# Minibinder edits against an Alkanindiges superinfection exclusion protein

Target, superinfection exclusion protein from Alkanindiges hydrocarboniclasticus (possibly a single domain): MTGSKPDNNTAINNQAGNFKNPLRVWWIPQFPMDEPFYVAVNTVEEGRLIMDTLAKYDIFQFENRIKPDYSNAGGLEEFEDGEWHEWQNEEGDTIDDLLRAEAGV

Starting design, an 87-residue minibinder: GLREILRRLERALRRPRMDSKDLGEVLEVIMEAEREARRAAEEEGDEEIVEEVEEIKWYRENNPDDPKILKLLLKKLIRIIEELISR

Predicted structure:
């Protein structure tokens, strides 16, 4: 089941001239749960920083024996047309594609 | 071999939308990767990897239509197979 949230603030606020659909990071550390951990962000760059931080924290927890491994998954979503969808730039790259390009892979 | 499965896992991870029509193809890749990783791990006597693969199978069977869970499983299998290759 996917969560949905009201879009009234972002959908109504076209008058600002710089309206952007809502963005959120979703994150699953190690084991699936009822829902992913969600973090609302204002920009793609904020999403990148949150994902990097969560990944580093997973590794920190593993290295300090808080959990047995550091496998994780996450992504950036955009609320559009009443649904959350995977965010993509104009060229169709996801946040994962951008992170891979920066790492040189 | 393991490198071919790795390439297929990485391609599955790159799908721009993991919607319902693509889930069957992702599931097939996951299932094949489970079999290959288990086979390689059993040949090396690596019980930890065998247990990880069984856990992945359990999550897949119980969540076959959840794209975020399937993304997690792809990530786990990539890590496992990279480790097996590096030996």
């Amino acid at each position: 089941m996917t969560g949905s949230k009201p879009d009234n603030n972002t959908a109504i606020n076209n008058q600002a001239g710089n309206f952007k659909n809502p963005l959120r990071v979703w994150w699953i550390p190690q084991f699936p749960m009822d829902e992913p951990f969600y973090v609302a962000v204002n920009t793609v760059e904020e999403g990148r920083l949150i994902m990097d931080t969560l990944a580093k924290y997973d590794i920190f927890q593993f290295e300090n024996r808080i959990k047995p491994d550091y496998s994780n998954a996450g992504g950036l979503e955009e609320f559009e047309d009443g649904e959350w969808h995977e965010w993509q730039n104009e060229e169709g790259d996801t946040i994962d594609d951008l992170l891979r390009a920066e790492a040189g892979v | 071999g393991l490198r071919e499965i790795l390439r297929r896992l990485e391609r599955a991870l790159r799908r721009p939308r993991m919607d319902s029509k693509d889930l069957g193809e992702v599931l097939e890749v996951i299932m094949e990767a489970e079999r290959e990783a288990r086979r390689a791990a059993e040949e090396e006597g690596d019980e930890e990897i065998v247990e990880e693969v069984e856990e992945i199978k359990w999550y897949r069977e119980n969540n076959p239509d959840d794209p975020k869970i399937l993304k997690l499983l792809l990530k786990k299998l990539i890590r496992i197979i990279e480790e097996l290759i590096s030996r």

The site on the target combined strand residues (Trp26, Tyr38, Ala73, Glu77), loops around Phe31, Pro32, Ser71 and Asn72, and helix residues Asp96 and Arg100. The starting binder met it mainly through helix 4, using Lys68, Ile69, Lys71, Leu72, Lys75, Lys76 and Arg79, with further contacts from helices 1 and 3 and the loop at Arg17.

All structures and binding effects here were predicted by computer, not measured in a laboratory. Each mutant was made from, and compared with, the incumbent, meaning the best design up to that point. Edited positions always belong to the binder.

## 1. p.Leu72Ile

Leu72, in helix 4, packed against the target's Phe31, Pro32, Asn72 and Ala73. With isoleucine there, predicted affinity decreased sharply, and the starting design remained the incumbent. The mutant could not be placed on the target with confidence. Isoleucine is as hydrophobic as leucine but branches nearer the backbone, so shape was probably the problem.

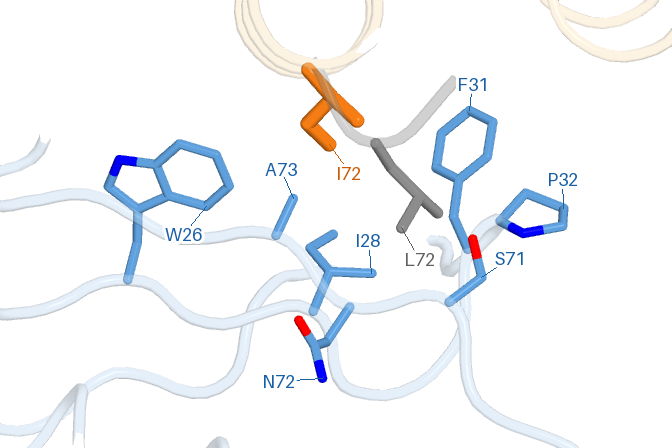
The p.Leu72Ile edit near target Phe31, Pro32, Asn72 and Ala73, with the old side chain gray, the new one orange and target residues blue. The close-ups each come from a single predicted structure, whose polar contacts are dashed; the text goes by what most predictions agree on, which may be fewer bonds.

## 2. p.Lys68Tyr

Lys68, also in helix 4, lay against the target's Trp26, hydrogen-bonded to Tyr38 and formed a salt bridge with Glu77, despite the like charge of nearby Arg24. The mutant was far less likely to bind, by the model, and was dropped. No reliable binding arrangement emerged. Tyrosine cannot form that salt bridge, and its rigid ring may have fitted poorly where a flexible chain had lain.

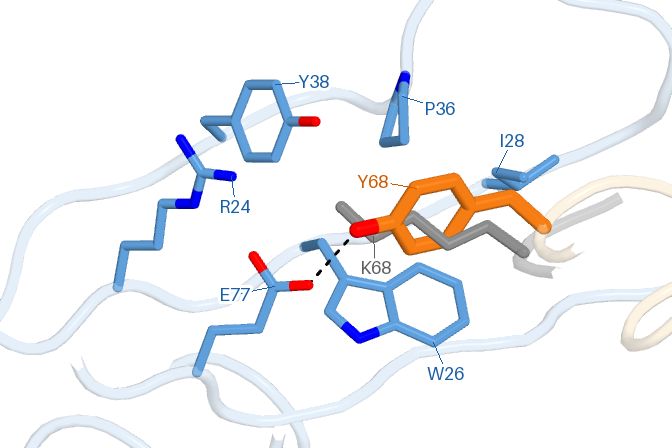
The p.Lys68Tyr edit beside target Arg24, Trp26, Tyr38 and Glu77.

## 3. p.Lys76Leu

Further along helix 4, Lys76 hydrogen-bonded to the backbone of target Gln30 and rested on Ser71. Leucine was expected to reduce affinity and was not kept. The position of the binder became uncertain, plausibly because a pure hydrocarbon side chain offered nothing to these polar partners.

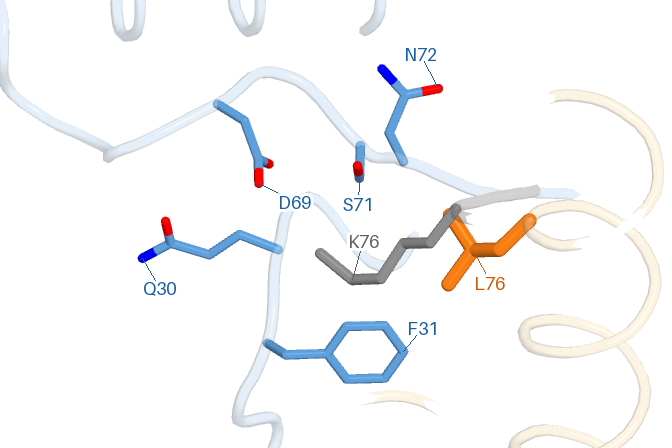
The p.Lys76Leu edit near target Gln30, Asp69 and Ser71.

## 4. p.Lys76Tyr

The same lysine, with its contacts to target Gln30 and Ser71, was exchanged for tyrosine. This mutant ranked lower, so the incumbent stood. Again the modelled complex was unreliable. A hydroxyl can donate a hydrogen bond, but on a bulky, neutral ring it apparently could not replace the lysine amine.

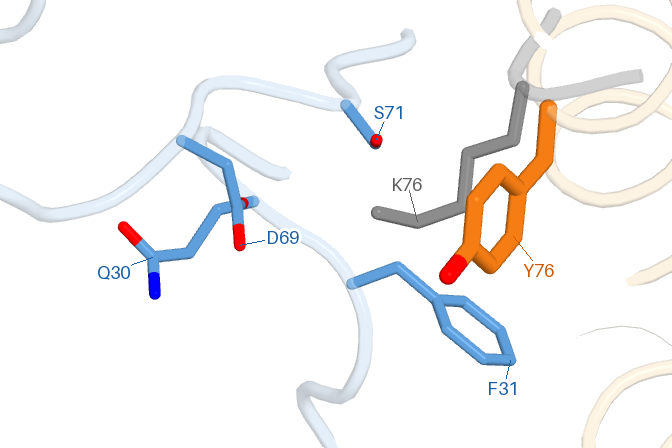
The p.Lys76Tyr edit near target Gln30, Asp69 and Ser71.

## 5. p.Met18Val and p.Leu72Tyr

Met18, in the loop after helix 1, had no lasting target contact, while Leu72 sat against target Phe31, Pro32, Asn72 and Ala73. Predicted affinity increased, and the mutant became the incumbent with both edits.

Val18 made no steady contact either. Tyr72 gave up target Phe31 but kept the other partners, extended to Ile28, Gln30 and Ser71, and hydrogen-bonded to the Gln30 backbone. The binder's Lys75 gained packing on target Asn72 and Ala73, while its Tyr59 lost Phe31. A long ring with a polar tip seemed to suit this partly hydrophobic patch, although neither edit was tested alone.

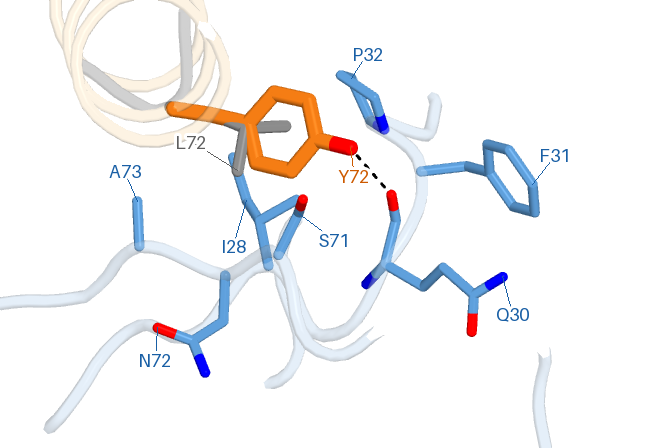
The p.Leu72Tyr edit among target Ile28, Gln30, Pro32, Ser71, Asn72 and Ala73.

## 6. p.Arg87Gln

Arg87, the binder's last residue, had no steady partner on the target. Glutamine left predicted affinity essentially unchanged and was not adopted. It made no contact of its own. Binder Glu52 no longer sat near the like-charged target Asp69, with no evident benefit.

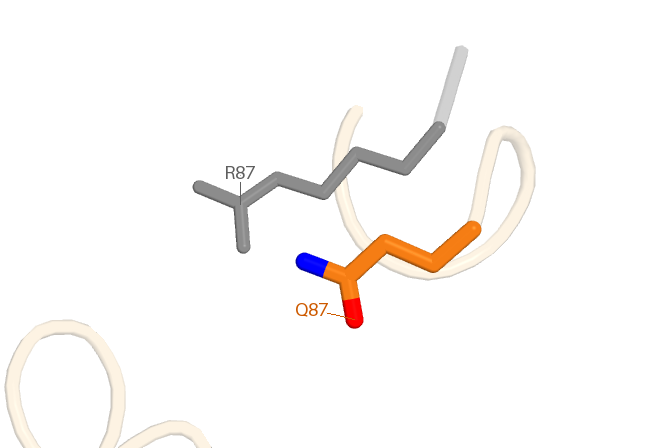
The p.Arg87Gln edit, with no target residue near enough to draw.

## 7. p.Ile69Glu and p.Tyr72His

In helix 4, Ile69 packed on target Pro32, and Tyr72 covered the patch from Ile28 to Ala73 while bonding to the Gln30 backbone. Together the edits were predicted to destabilize the complex severely, and both were discarded. No dependable structure of the complex resulted. Histidine may have been too short and polar to replace tyrosine, or glutamate unwelcome beside the proline. The two effects could not be separated.

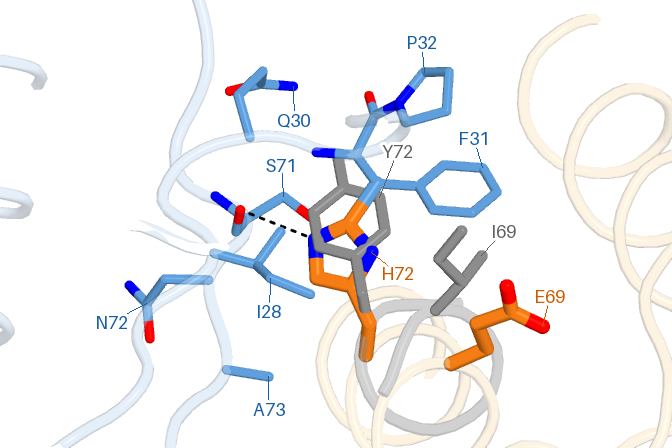
The p.Ile69Glu and p.Tyr72His edits near target Ile28, Gln30, Phe31 and Pro32.

## 8. p.Glu82Arg

Glu82 lay late in helix 4 without a steady target contact. The mutant ranked level with the incumbent, which was retained. Arginine found no partner either, probably explaining why a charge reversal mattered so little.

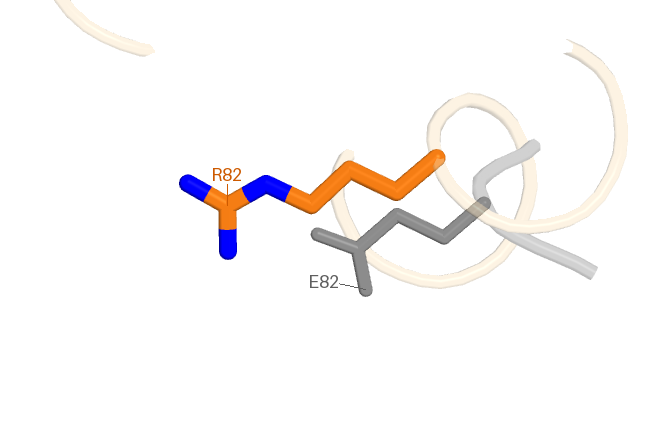
The p.Glu82Arg edit, with no target residue within drawing range.

## 9. p.Glu36Val and p.Trp58Tyr

Neither Glu36 in helix 2 nor Trp58 in helix 3 touched the target consistently. By the model, the mutant was about as likely to bind as before, and neither edit was carried forward. Both new side chains also stayed out of the interface.

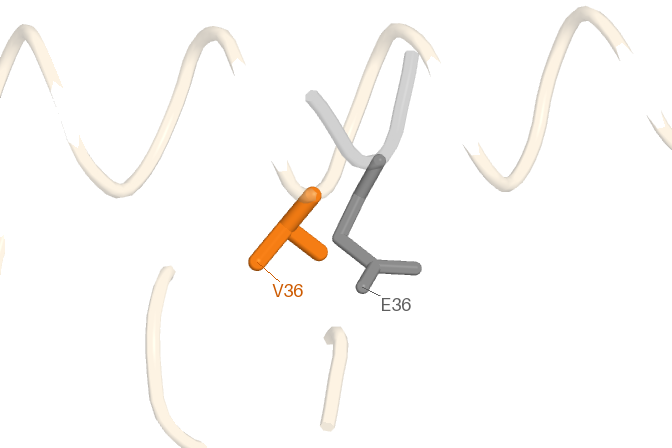
The p.Glu36Val edit, with no target residue close enough to show.

## 10. p.Lys76His

In this incumbent, Lys76 formed a salt bridge with target Asp69, besides packing on and hydrogen-bonding to Ser71. Histidine lowered predicted affinity and was rejected. It preserved the Ser71 contacts but not the salt bridge, and binder Lys68 lost its hydrogen bond to target Tyr38. A shorter, mostly neutral side chain was presumably a poor partner for the aspartate.

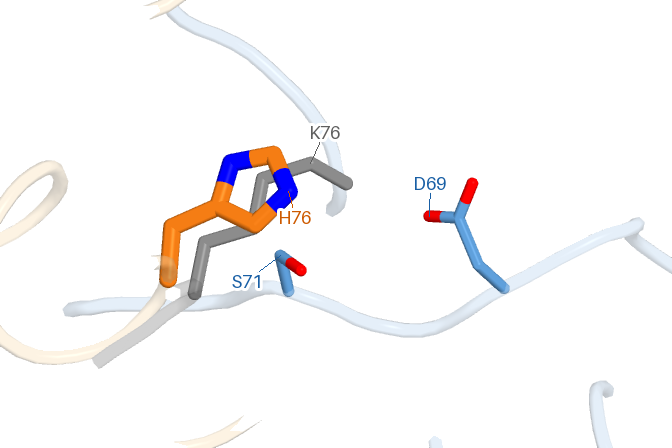
The p.Lys76His edit beside target Asp69 and Ser71.

## 11. p.Lys76Glu

Here glutamate replaced the lysine that engaged target Asp69 and Ser71. The edit was predicted to destabilize the complex, so lysine stayed. Glu76 held only a hydrogen bond to Ser71. Binder Lys68 again lost its bond to target Tyr38, and binder Arg79 stopped packing on target Tyr70. As with histidine, contact with Ser71 apparently did not make up for the missing salt bridge.

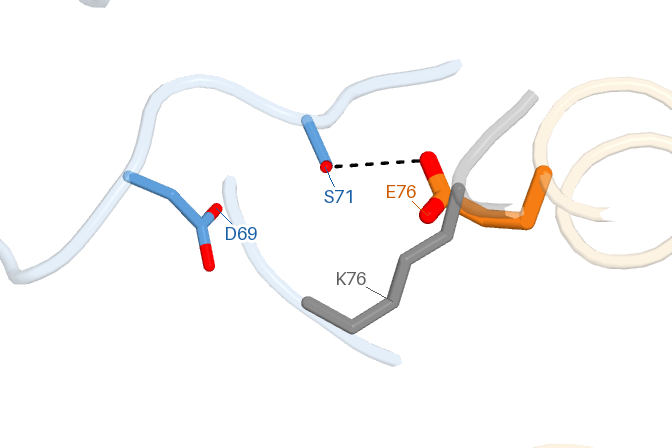
The p.Lys76Glu edit beside target Asp69 and Ser71.

## 12. p.Pro16Leu

Pro16, in the loop after helix 1, had no steady contact with the target. Leucine was expected to enhance affinity greatly, and this mutant took over as the incumbent.

Leu16 itself only grazed target Glu86, but its neighbours gained contacts. Binder Arg17 now packed on Glu86, and binder Val18 on target Trp26 and Glu77. Proline restricts the backbone, so removing it probably let the loop settle against the target's strands. On that reading, the gain came mostly from loop conformation.

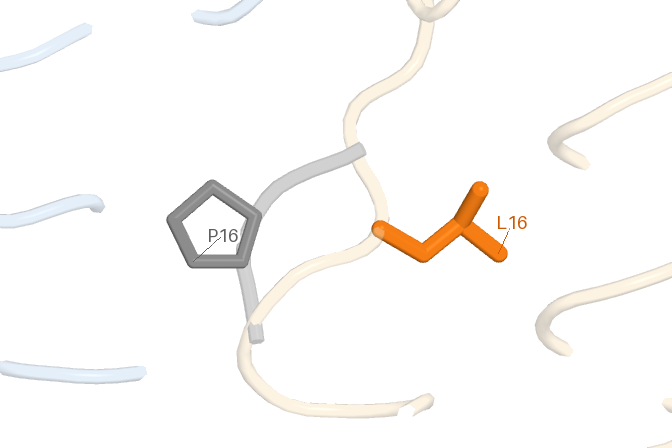
The p.Pro16Leu edit, with no target residue near enough to draw.

## 13. p.Arg38Lys and p.Ile69Val

Arg38 in helix 2 had no regular target partner, and Ile69 rested on target Pro32. Predicted affinity held about steady, and the incumbent was kept. Lys38 remained out of contact and Val69 still reached Pro32, suggesting that isoleucine's extra carbon was dispensable.

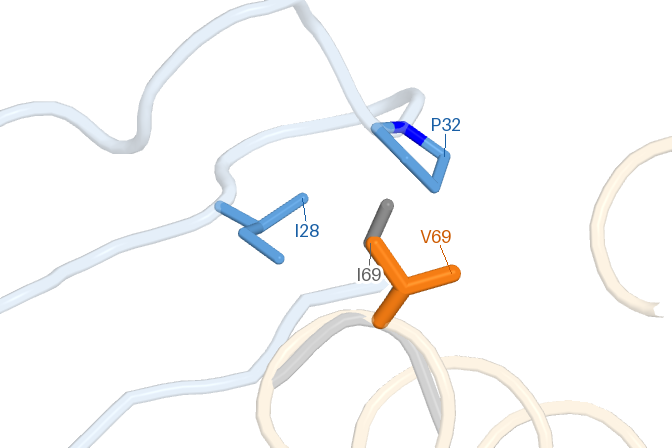
The p.Ile69Val edit beside target Ile28 and Pro32.

## 14. p.Glu44Ala

Glu44, in helix 2, made no sustained target contact. The alanine mutant ranked about the same and was set aside. Ala44 had no partner either. Binder Tyr72 picked up target Phe31, and binder Glu52 was no longer close to target Asp69, but these shifts appeared unimportant.

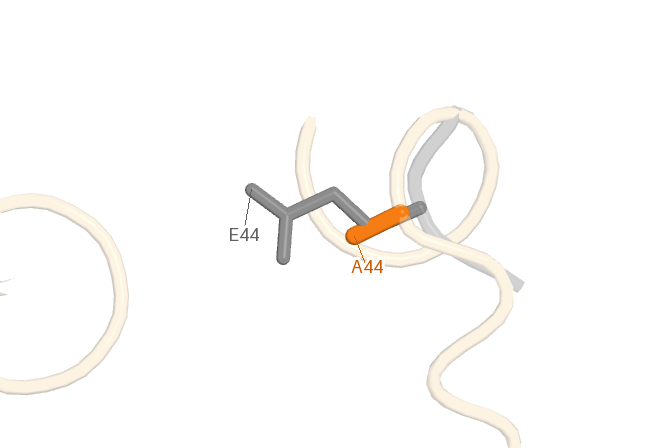
The p.Glu44Ala edit, with no target residue within drawing range.

## 15. p.Asn62Glu

Asn62 of helix 3 had no steady contact with the target. Glutamate was expected neither to enhance nor to reduce affinity appreciably, and was not retained. The added charge found nothing on the target to pair with.

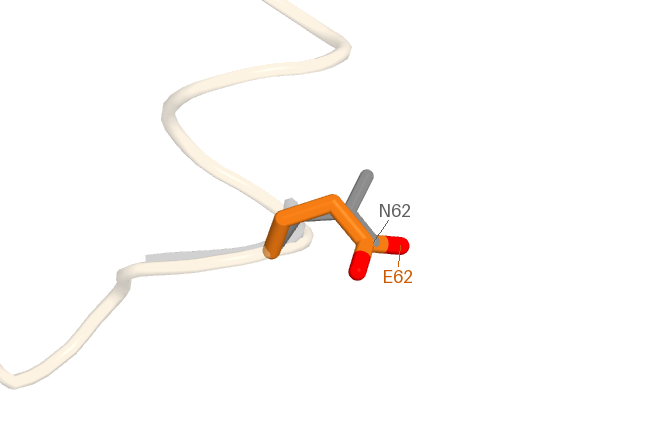
The p.Asn62Glu edit, with no target residue close enough to show.

## 16. p.Arg14Trp and p.Lys76Arg

Arg14 in helix 1 packed on target Arg100, and Lys76 held its salt bridge to target Asp69. The mutant was less likely to bind, by the model, and was dropped. Trp14 still lay against Arg100, whereas Arg76 lost the salt bridge and only brushed target Ser71. This hinted that lysine's geometry mattered as well as its charge, though the tryptophan may have contributed.

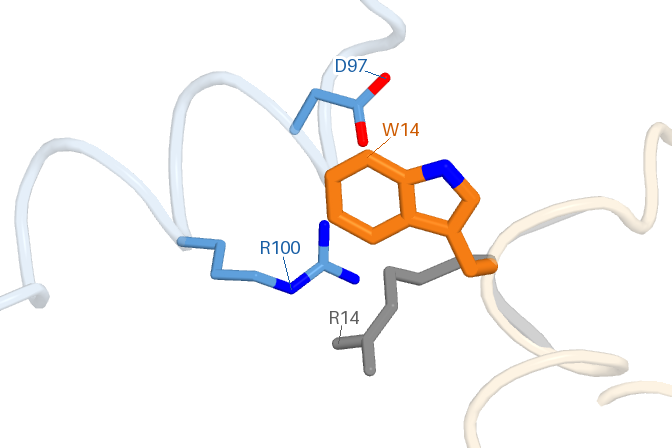
The p.Arg14Trp edit beside target Asp97 and Arg100.

## 17. p.Glu36Val

Glu36, still without a steady target partner, was now changed on its own. Predicted affinity barely moved, and the edit was not kept. Val36 stayed clear of the target. Binder Val18 lost its packing on target Glu77 at no apparent cost.

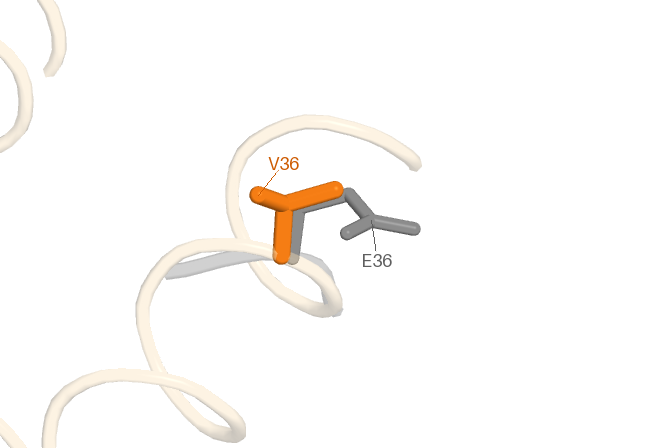
The p.Glu36Val edit, with no target residue near enough to draw.

## 18. p.Arg11Glu and p.Leu73Phe

Arg11 in helix 1 and Leu73 in helix 4 both lacked steady target contacts. The mutant ranked alongside the incumbent without displacing it. Glu11 made no contact, but Phe73 reached target Pro32. Binder Tyr59 and Tyr72 gained packing on target Phe31, and binder Lys76 on target Ser71, while binder Val18 lost target Glu77. The contacts did not explain why the added packing brought no gain.

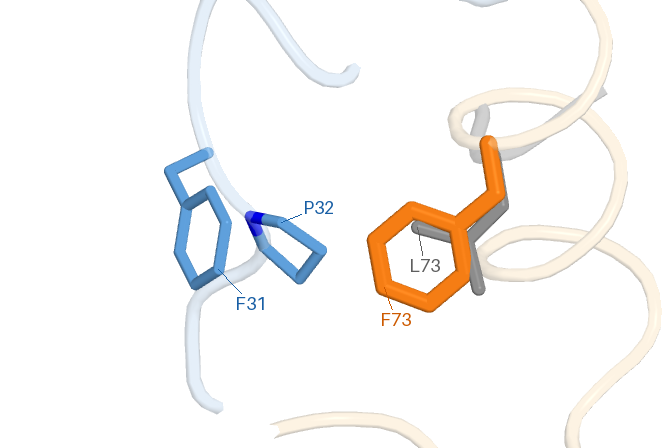
The p.Leu73Phe edit beside target Phe31 and Pro32.

## 19. p.Ile69Arg

Ile69, which packed on target Pro32, was changed to arginine. The predicted stability of the complex was much the same, so isoleucine was kept. Arg69 still lay on Pro32 and added a hydrogen bond to the backbone of target Asp34. Binder Lys71 and Lys76 gained packing on target Ala73 and Ser71, respectively. However, binder Tyr72 lost its bond to target Gln30, Asp19 its packing on target His85, and Arg79 its salt bridge to target Asp69. Gains and losses may have cancelled.

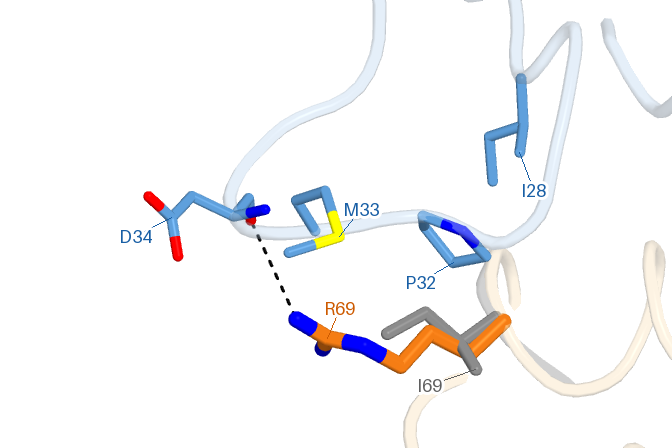
The p.Ile69Arg edit near target Pro32, Met33 and Asp34.

## Final design and target preferences

The best design was mutant 12, carrying p.Pro16Leu, p.Met18Val and p.Leu72Tyr: GLREILRRLERALRRLRVDSKDLGEVLEVIMEAEREARRAAEEEGDEEIVEEVEEIKWYRENNPDDPKILKYLLKKLIRIIEELISR

It ranked far higher than the starting design, and its interface was predicted with confidence.

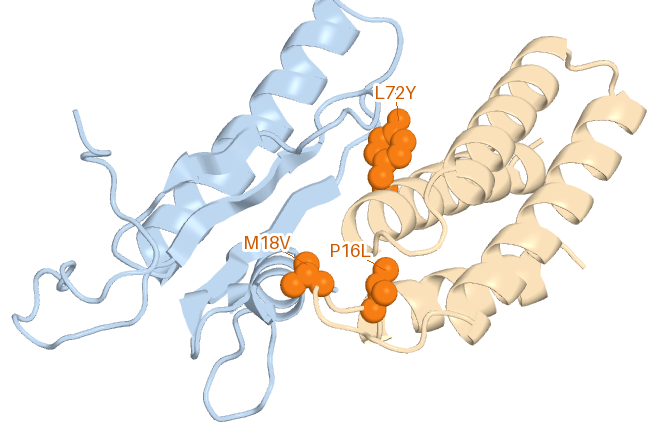
The whole final complex, with the target pale blue, the binder pale orange and the side chains that differ from the start as orange spheres.

The predictions favored an interface built on binder helix 4. At position 72, the best design used tyrosine to span target Ile28, Pro32 and Ala73 and bond to the Gln30 backbone. Lysine was preferred at 68, against target Trp26, Tyr38 and Glu77, and at 76, facing target Asp69. Binder Lys71 and Arg79 formed salt bridges with target Asp96 and Asp69, and binder Lys75 bonded to target Asn72, though these were never varied. Position 69 tolerated isoleucine, valine or arginine, each able to pack on target Pro32.

The predictions also favored leucine over proline at 16. In the final loop, binder Val18 packed on target Trp26, Glu77, His85 and Glu86 and made a backbone hydrogen bond to Glu86, while binder Asp19 bonded to His85.

The changes to avoid, by the model, were isoleucine at 72, tyrosine at 68, histidine at 72 together with glutamate at 69, and every replacement tried for Lys76, with arginine tested only alongside another edit. Outside the loop after helix 1, editing residues that did not touch the target made little predicted difference.